Researcher: The target is an ArsR family transcriptional regulator from the DPANN group. Its surface mixes charged and greasy side chains, so how can a nanobody bury the greasy ones without stranding a charge away from water?

Target sequence: MNDELRIFLARSKLRIKVLQELDEKPQIASFLAKKIKKHREVVSRIFLDLQKRTLAICTNPKAPSFRHYKITDKGKITLKELRDLEF

Starting nanobody: QVQLVESGGGLVQAGGSLRLSCAASGRTDDIFVNGWFRQAPGKEREFVAAIKWLGDKTYYADSVKGRFTISRDNAKNTVYLQMNSLKPEDTAVYYCAAAGTLPTTPAPSRFDYWGQGTQVTVSS

The two are predicted to dock like this:
């Protein structure tokens, strides 16, 4: 995991939480937002930021609504590295 | 804003044990890492132990490894430091600390919140 990605995640517990939720199962922004008690727009922005960094991917990008996001292999590896990161 | 209050310090003979507590209040869901630091007279504040929110992974300074154990009770928002096999060189003010970001080093500057400290004195 490079330093830019580490800093991106290390500054937001919410970004890590969303990535963990995607590791459990594919998610839709509105449903996840309700589960974690955040605004849908915040979760949707995090999904886009995670996808930009190839940590998540939308599986139905042409859908007009209810876009599904899932964690990528890079996303799973990144979570493992964060969990195992030494001081 | 997070407030931290240490307790459990005192006077103990070498070889003895003490358990320090750190009660957290306020916006405790923003904490990534809880830690303990200590400062002996005339010395700089030094890292003792830390516990991460993610995966509950623990870290220890070499000088305390095997003798001290950090733990956390999330229901009580309380972090503990169990100190066994105490030595006179463990004598210090012990500070509870917390970080609102995930630090990459155990330096005091990486921790955002601090308690007022509790004195631990180990007599020979």
């Amino acid at each position: 995991m490079n330093d830019e990605l580490r800093i991106f995640l290390a500054r937001s517990k919410l970004r890590i939480k969303v990535l963990q939720e995607l590791d459990e199962k594919p998610q839709i922004a509105s449903f996840l937002a309700k589960k974690i008690k955040k605004h849908r727009e915040v979760v949707s922005r995090i999904f886009l930021d995670l996808q930009k960094r190839t940590l998540a991917i939308c599986t139905n990008p042409k859908a007009p609504s209810f876009r599904h996001y899932k964690i990528t292999d890079k996303g799973k590896i990144t979570l493992k590295e964060l969990r195992d990161l030494e001081f | 804003q997070v407030q931290l209050v240490e307790s459990g310090g005192g006077l103990v003979q070498a070889g003895g044990s003490l358990r320090l507590s750190c009660a957290a209040s306020g916006r405790t869901d923003d904490i990534f890492v809880n830690g303990w630091f200590r400062q002996a007279p005339g010395k700089e504040r030094e890292f003792v132990a830390a516990i991460k929110w993610l995966g509950d992974k623990t870290y220890y300074a070499d000088s305390v490894k095997g003798r001290f154990t950090i733990s956390r009770d999330n229901a009580k928002n309380t972090v503990y430091l169990q100190m066994n096999s105490l030595k006179p060189e463990d004598t210090a003010v012990y500070y509870c600390a917390a970080a609102g970001t995930l630090p990459t080093t155990p330096a005091p500057s990486r921790f955002d919140y601090w308690g007022q400290g509790t004195q631990v004195t180990v007599s020979s």

Modeller: Every structure and outcome here is computed, not measured. Numbering runs sequentially along each chain, without an antibody scheme. The starting nanobody has no reliably predicted position on the target, so it offers no contacts to reason from.

Researcher: Then what does p.Asp30Arg do, in CDR1?

Modeller: It underperforms the start in silico. Reversing this charge leaves the placement uncertain, so no contact explains the loss.

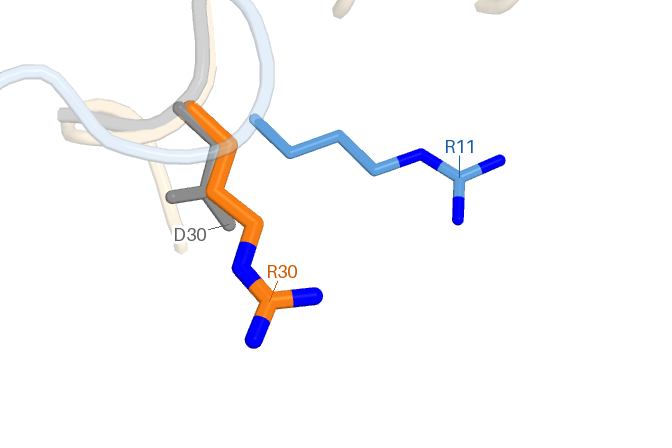
The p.Asp30Arg mutation near target Arg11, with the old binder laid onto the new pose; old side chains are gray, new ones orange and target residues blue. Each close-up shows one of several predicted models, with close polar atoms joined by dashes; the text goes by what most predictions agree on, which may be fewer bonds.

Researcher: What about p.Trp53Glu + p.Pro106Tyr, in CDR2 and CDR3? Neither old residue has a known partner.

Modeller: The calculation disfavors the pair, and the nanobody still does not settle. Losing a broad aromatic surface or a loop-stiffening proline could each be costly, but their effects cannot be separated.

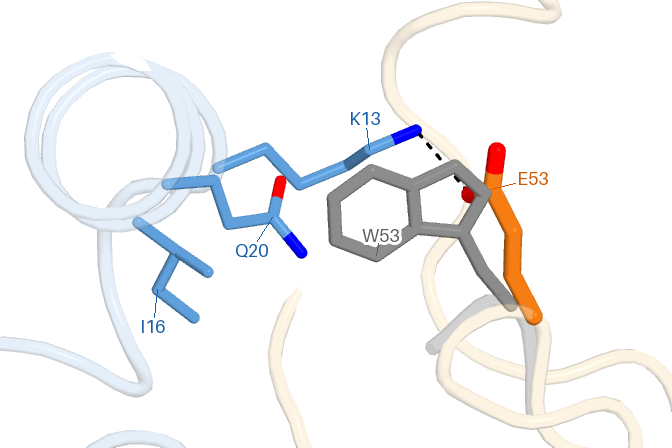
The p.Trp53Glu mutation with target Lys13, Ile16 and Gln20.

Researcher: And p.Asp29Glu + p.Ile31Asn + p.Thr104Val, two in CDR1 and one in CDR3, again without known contacts?

Modeller: This variant underperforms the start in silico. It lengthens an acid and switches polarity at the other two sites, but yields no dependable complex to interpret. All three are dropped.

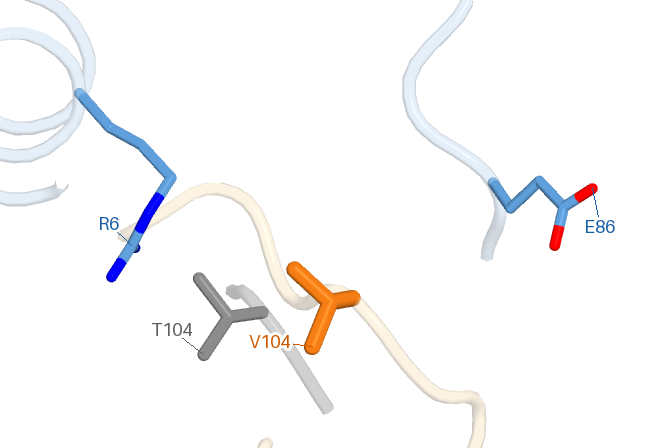
The p.Thr104Val mutation with target Arg6 and Glu86.

Researcher: How does p.Pro103Leu fare? That CDR3 proline has no defined partner either.

Modeller: It is favored by the calculation and becomes the best design so far. A credible complex appears, with Leu103 against target Arg6, Ala10 and Leu85. Leucine probably helps by supplying nonpolar surface, by freeing the backbone from proline's ring, or both.

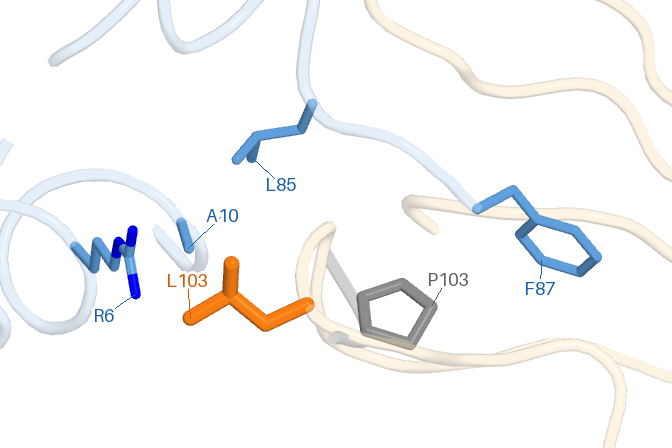
The p.Pro103Leu mutation with target Arg6, Ala10, Leu85 and Phe87.

Researcher: With Leu103 kept, what about p.Asp29Glu alone? Asp29 only grazes target Lys13.

Modeller: The calculation finds it about level with the best design so far, and Asp29 stays. Glutamate also just brushes Lys13, so the extra reach seems to add little. Elsewhere, binder Lys52 meets target Phe87 while binder Val33 leaves it.

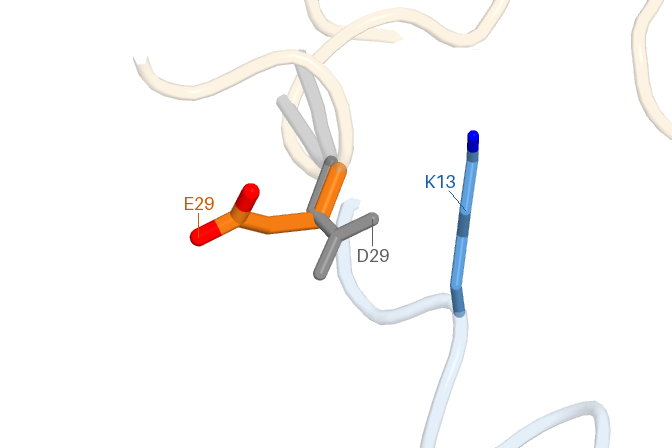
The p.Asp29Glu mutation with target Lys13.

Researcher: Consider p.Phe32His + p.Asp56Gly + p.Tyr59Ser. In CDR1, Phe32 lies along target Ala10, Arg11, Ser12 and Lys13. In CDR2, Asp56 has no lasting contact, while Tyr59 touches target Phe87 and hydrogen-bonds to the target's Leu85 backbone.

Modeller: Together they outperform the best design so far in silico, and all are carried forward. His32 rests against target Arg11 and Lys13 and hydrogen-bonds to the backbone of Ser12 and Lys13. Ser59 keeps only the Phe87 contact, and Gly56 has no regular partner. Binder Asp29 gains a salt bridge to target Lys38, binder Lys52 moves its backbone hydrogen bond from target Leu85 to Glu86, and Leu103 leaves Leu85. Histidine's polar ring plausibly suits exposed backbone, but no single mutation can take the credit.

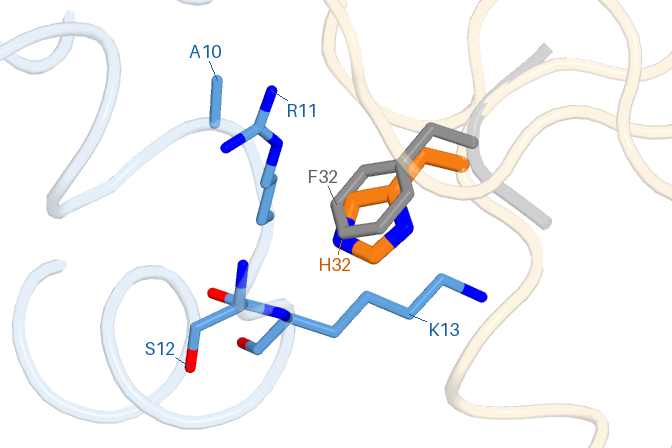
The p.Phe32His mutation with target Ala10, Arg11, Ser12 and Lys13.

Researcher: What happens with p.Lys52Arg? This CDR2 lysine bonds to the backbone of target Glu86 and leans on Phe87.

Modeller: The calculation strongly disfavors it, so Lys52 stays. Arginine touches target Leu85 and Phe87 and hydrogen-bonds to the backbone of both Leu85 and Glu86. However, binder His32 loses target Arg11, and binder Lys57 loses Glu86 while gaining a bond to the Asp84 backbone. The larger head group may shift the fit in this background, though the contacts do not clearly explain so large a drop.

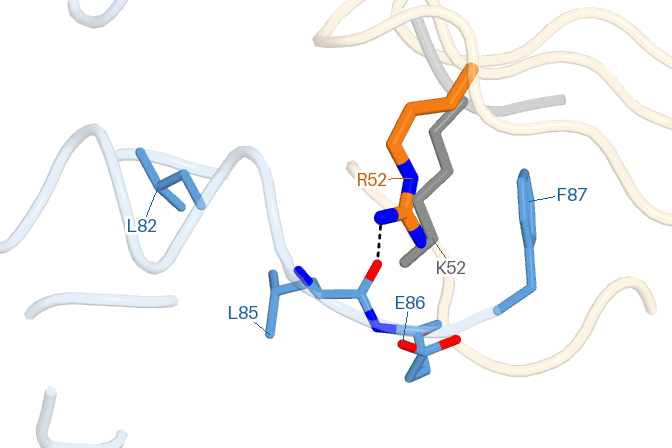
The p.Lys52Arg mutation with target Leu82, Leu85, Glu86 and Phe87.

Researcher: And p.Leu102Phe in CDR3? Leu102 sits against target Ala10, and their backbones share a hydrogen bond.

Modeller: It underperforms by a wide margin in silico, and the complex is no longer reliably placed. A rigid aromatic ring may fit poorly where the two backbones approach so closely.

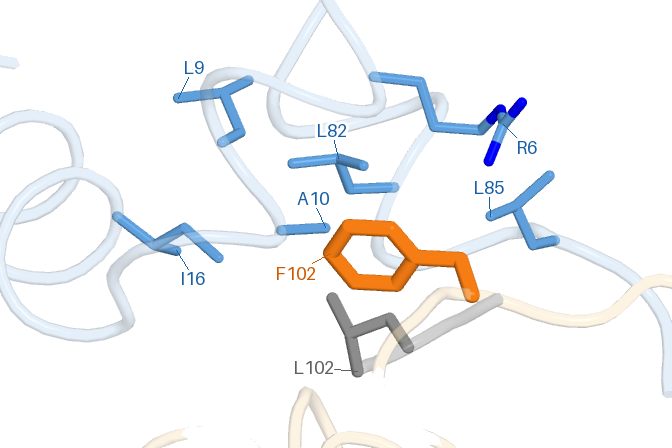
The p.Leu102Phe mutation with target Arg6, Leu9, Ala10, Ile16, Leu82 and Leu85.

Researcher: What of p.Ser59Ala, where the serine touches target Phe87?

Modeller: That is heavily disfavored by the calculation, and the binding arrangement becomes uncertain. Only a hydroxyl is removed, which suggests it matters, although Ser59 shows no hydrogen bond to the target that would explain this.

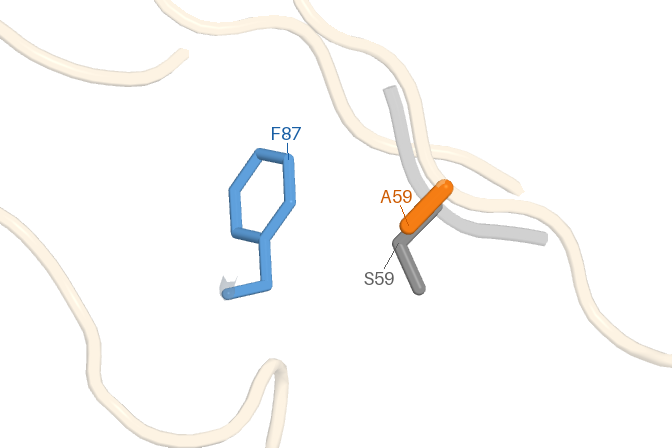
The p.Ser59Ala mutation with target Phe87.

Researcher: Suppose the same serine beside target Phe87 becomes aromatic, with p.Ser59Phe?

Modeller: In silico it underperforms badly, again without a trustworthy pose. Size alone is an unlikely reason, since alanine fares poorly too and tyrosine allowed a pose in an earlier background. Both replacements lack a hydroxyl, which might support the binder's own structure or solvation. Ser59 remains.

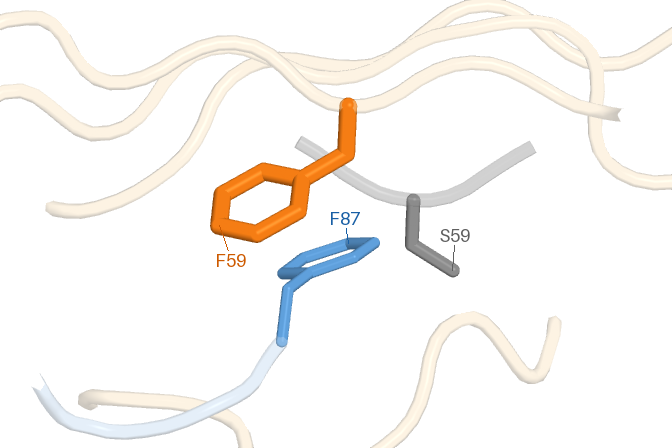
The p.Ser59Phe mutation with target Phe87.

Researcher: How about p.Thr58Asn + p.Thr101Asn? Thr58 in CDR2 skims target Phe87, and Thr101 in CDR3 skims target Ala10 and Arg11.

Modeller: The calculation disfavors this variant, so both threonines stay. Asn101 lies against target Arg11 and binder Pro106 reaches Phe87, but Asn58 has no persistent contact. The salt bridge from binder Asp29 to target Lys38 disappears, as does binder Lys52's bond to the Glu86 backbone. Those polar losses may outweigh the added packing.

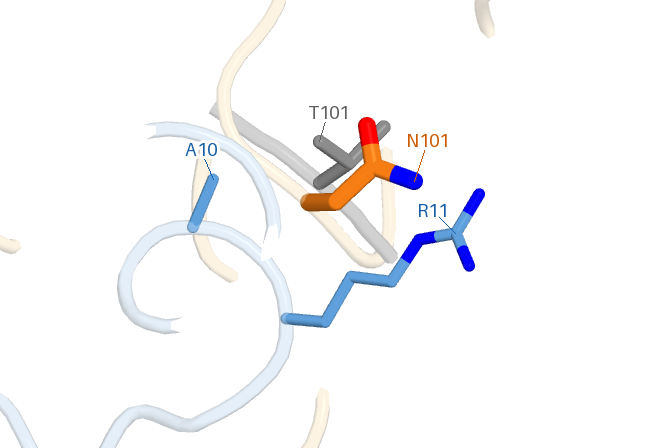
The p.Thr101Asn mutation with target Ala10 and Arg11.

Researcher: What about p.Lys52Arg + p.Gly100Leu? Lys52 still contacts target Glu86 and Phe87, and Gly100 in CDR3 lightly touches target Ala10 and Arg11.

Modeller: This pair greatly outperforms the best design so far in silico and replaces it. Arg52 again bonds to the backbone of target Leu85 and Glu86 and lies against Leu85 and Phe87. Leu100 makes only glancing contact, as glycine did. Binder Thr104 gains target Leu85, Pro106 gains Phe87, and Asp29 gains a backbone hydrogen bond with Lys13, while His32 loses its hold on Arg11 and Lys13.

Since arginine alone is strongly disfavored, Leu100 makes the difference between those variants, perhaps by shaping CDR3. Whether it would help without Arg52 is unknown.

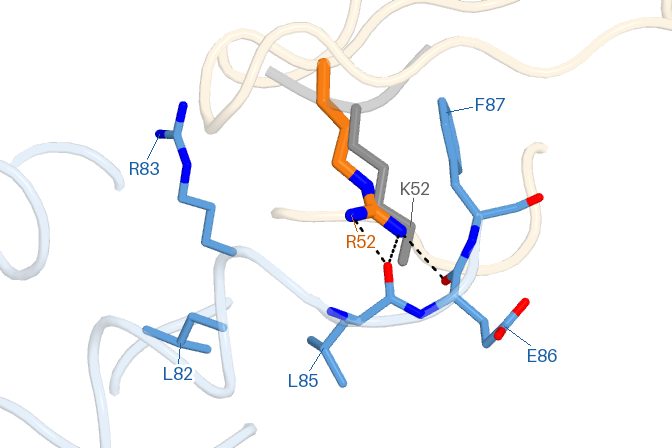
The p.Lys52Arg mutation with target Leu82, Arg83, Leu85, Glu86 and Phe87.

Researcher: With both kept, how does p.Leu102Val do? Leu102 retains its packing and backbone bond with target Ala10.

Modeller: It is sharply disfavored by the calculation. Valine preserves both interactions and adds target Leu82 and Glu86, but binder Arg52 gives up Leu85 and Glu86 and bonds to the Phe87 backbone instead. Taken with the phenylalanine result, this suggests that leucine's particular shape sets how the surfaces meet. Extra local contacts need not improve the whole interface.

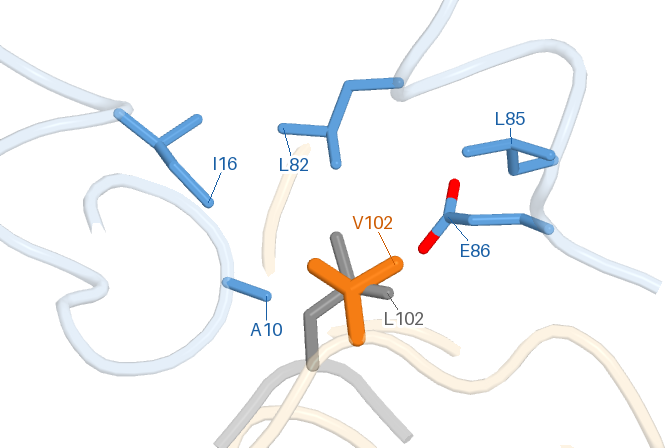
The p.Leu102Val mutation with target Ala10, Ile16, Leu82, Leu85 and Glu86.

Researcher: And p.Ser59Thr + p.Leu103Gly? Ser59 rests against target Phe87, which Leu103 now only brushes.

Modeller: The variant underperforms markedly in silico. Thr59 merely grazes target Glu86, while Gly103 forms a backbone-to-backbone bond with Phe87. Binder Val33 and Phe47 also meet Phe87, but Thr104 loses target Leu85, and Arg52 trades the Glu86 backbone for that of Arg83. The target's tail seems to sit differently. Keeping a hydroxyl at position 59 is not enough here, though either mutation could be responsible.

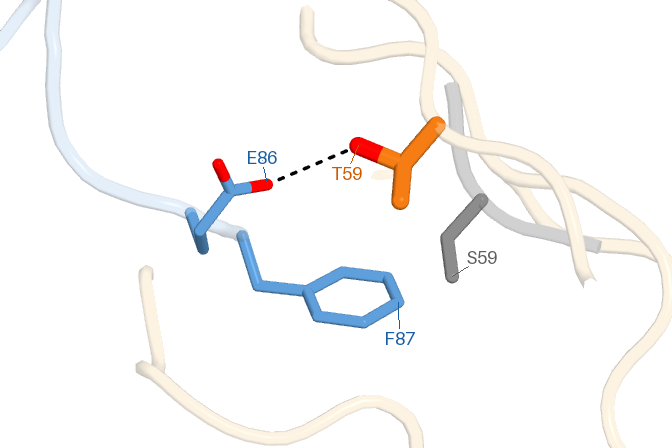
The p.Ser59Thr mutation with target Glu86 and Phe87.

Researcher: What does p.Ile31Asp + p.Leu100Val give? Ile31 has a backbone hydrogen bond with target Lys13, and Leu100 is marginally in touch with target Ala10 and Arg11.

Modeller: The calculation disfavors it strongly, and no convincing complex remains. A new charge in CDR1 or a shorter, beta-branched residue in CDR3 might disturb the loops, but there are no contacts to decide between them.

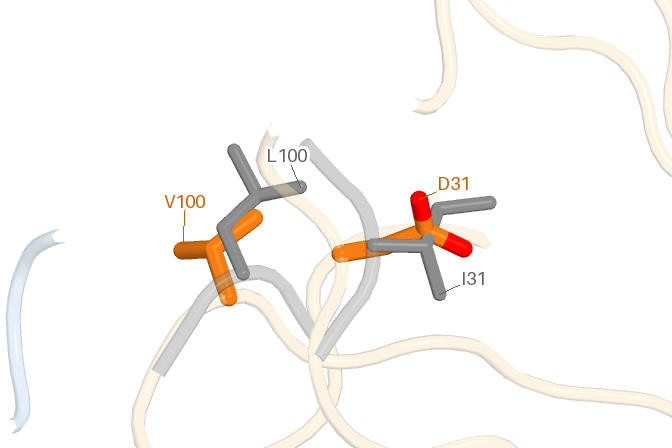
The p.Ile31Asp + p.Leu100Val variant laid onto the earlier design's pose, with no target residue near enough to draw.

Researcher: What about p.Ile31Trp + p.Thr101His + p.Leu103Ile? Ile31 has that backbone bond with target Lys13, Thr101 sits against target Ala10, and Leu103 skims target Phe87.

Modeller: This combination underperforms severely in silico and cannot be placed with confidence. Two larger rings and altered branching could crowd or reshape the loops, although the individual effects are unresolved.

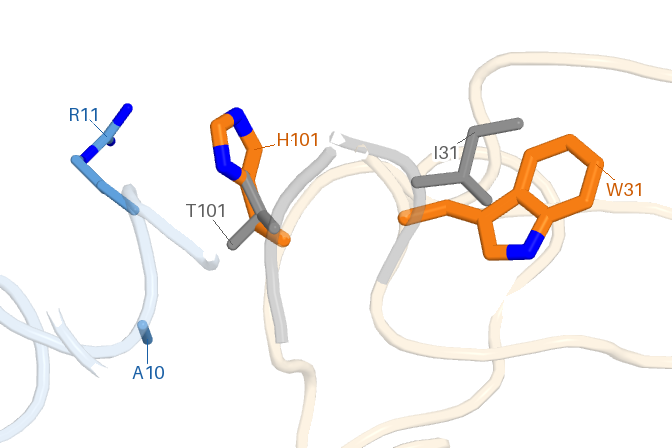
The p.Thr101His and p.Ile31Trp mutations with target Ala10 and Arg11.

Researcher: Which design comes out best overall?

Modeller: The one carrying p.Phe32His + p.Lys52Arg + p.Asp56Gly + p.Tyr59Ser + p.Gly100Leu + p.Pro103Leu. It far outperforms the start in silico, with moderate confidence in the predicted interface.

Final nanobody: QVQLVESGGGLVQAGGSLRLSCAASGRTDDIHVNGWFRQAPGKEREFVAAIRWLGGKTSYADSVKGRFTISRDNAKNTVYLQMNSLKPEDTAVYYCAAALTLLTTPAPSRFDYWGQGTQVTVSS

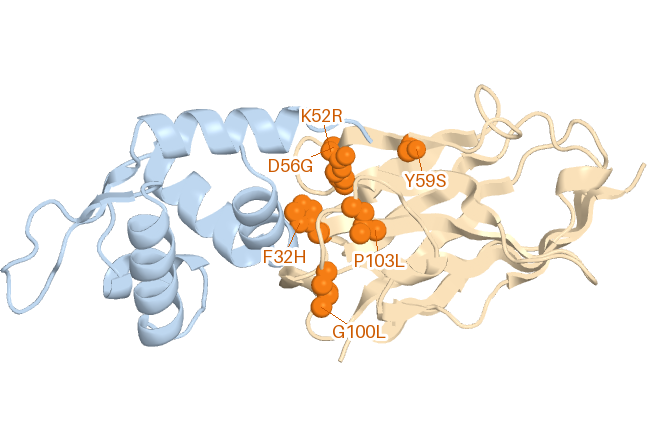
The whole final complex, with the target pale blue, the binder pale orange and side chains that differ from the start as orange spheres.

Researcher: So what does this target want from a binder?

Modeller: The predictions favor nonpolar packing combined with hydrogen bonds to backbone. At the target's tail, binder Ala50, Arg52, Lys57, Ser59 and Pro106 surround Phe87, and Thr104 covers Leu85. The long, basic Arg52 and Lys57 bond to the backbone from Asp84 to Glu86.

On the target's helices, the binder's aromatic Trp53 spans Lys13, Ile16, Lys17 and Gln20, while its aliphatic Leu54 meets Ile16, Leu82 and Arg83. Binder Thr101 and Leu102 cover Ala10, and Asp29 and Ile31 make backbone hydrogen bonds with Lys13.

The calculations favor leucine at binder position 102, serine at 59, leucine over proline at 103, and arginine at 52 when paired with Leu100. They argue against phenylalanine or valine at 102, alanine or phenylalanine at 59, and assuming that a residue with little direct contact is free to change.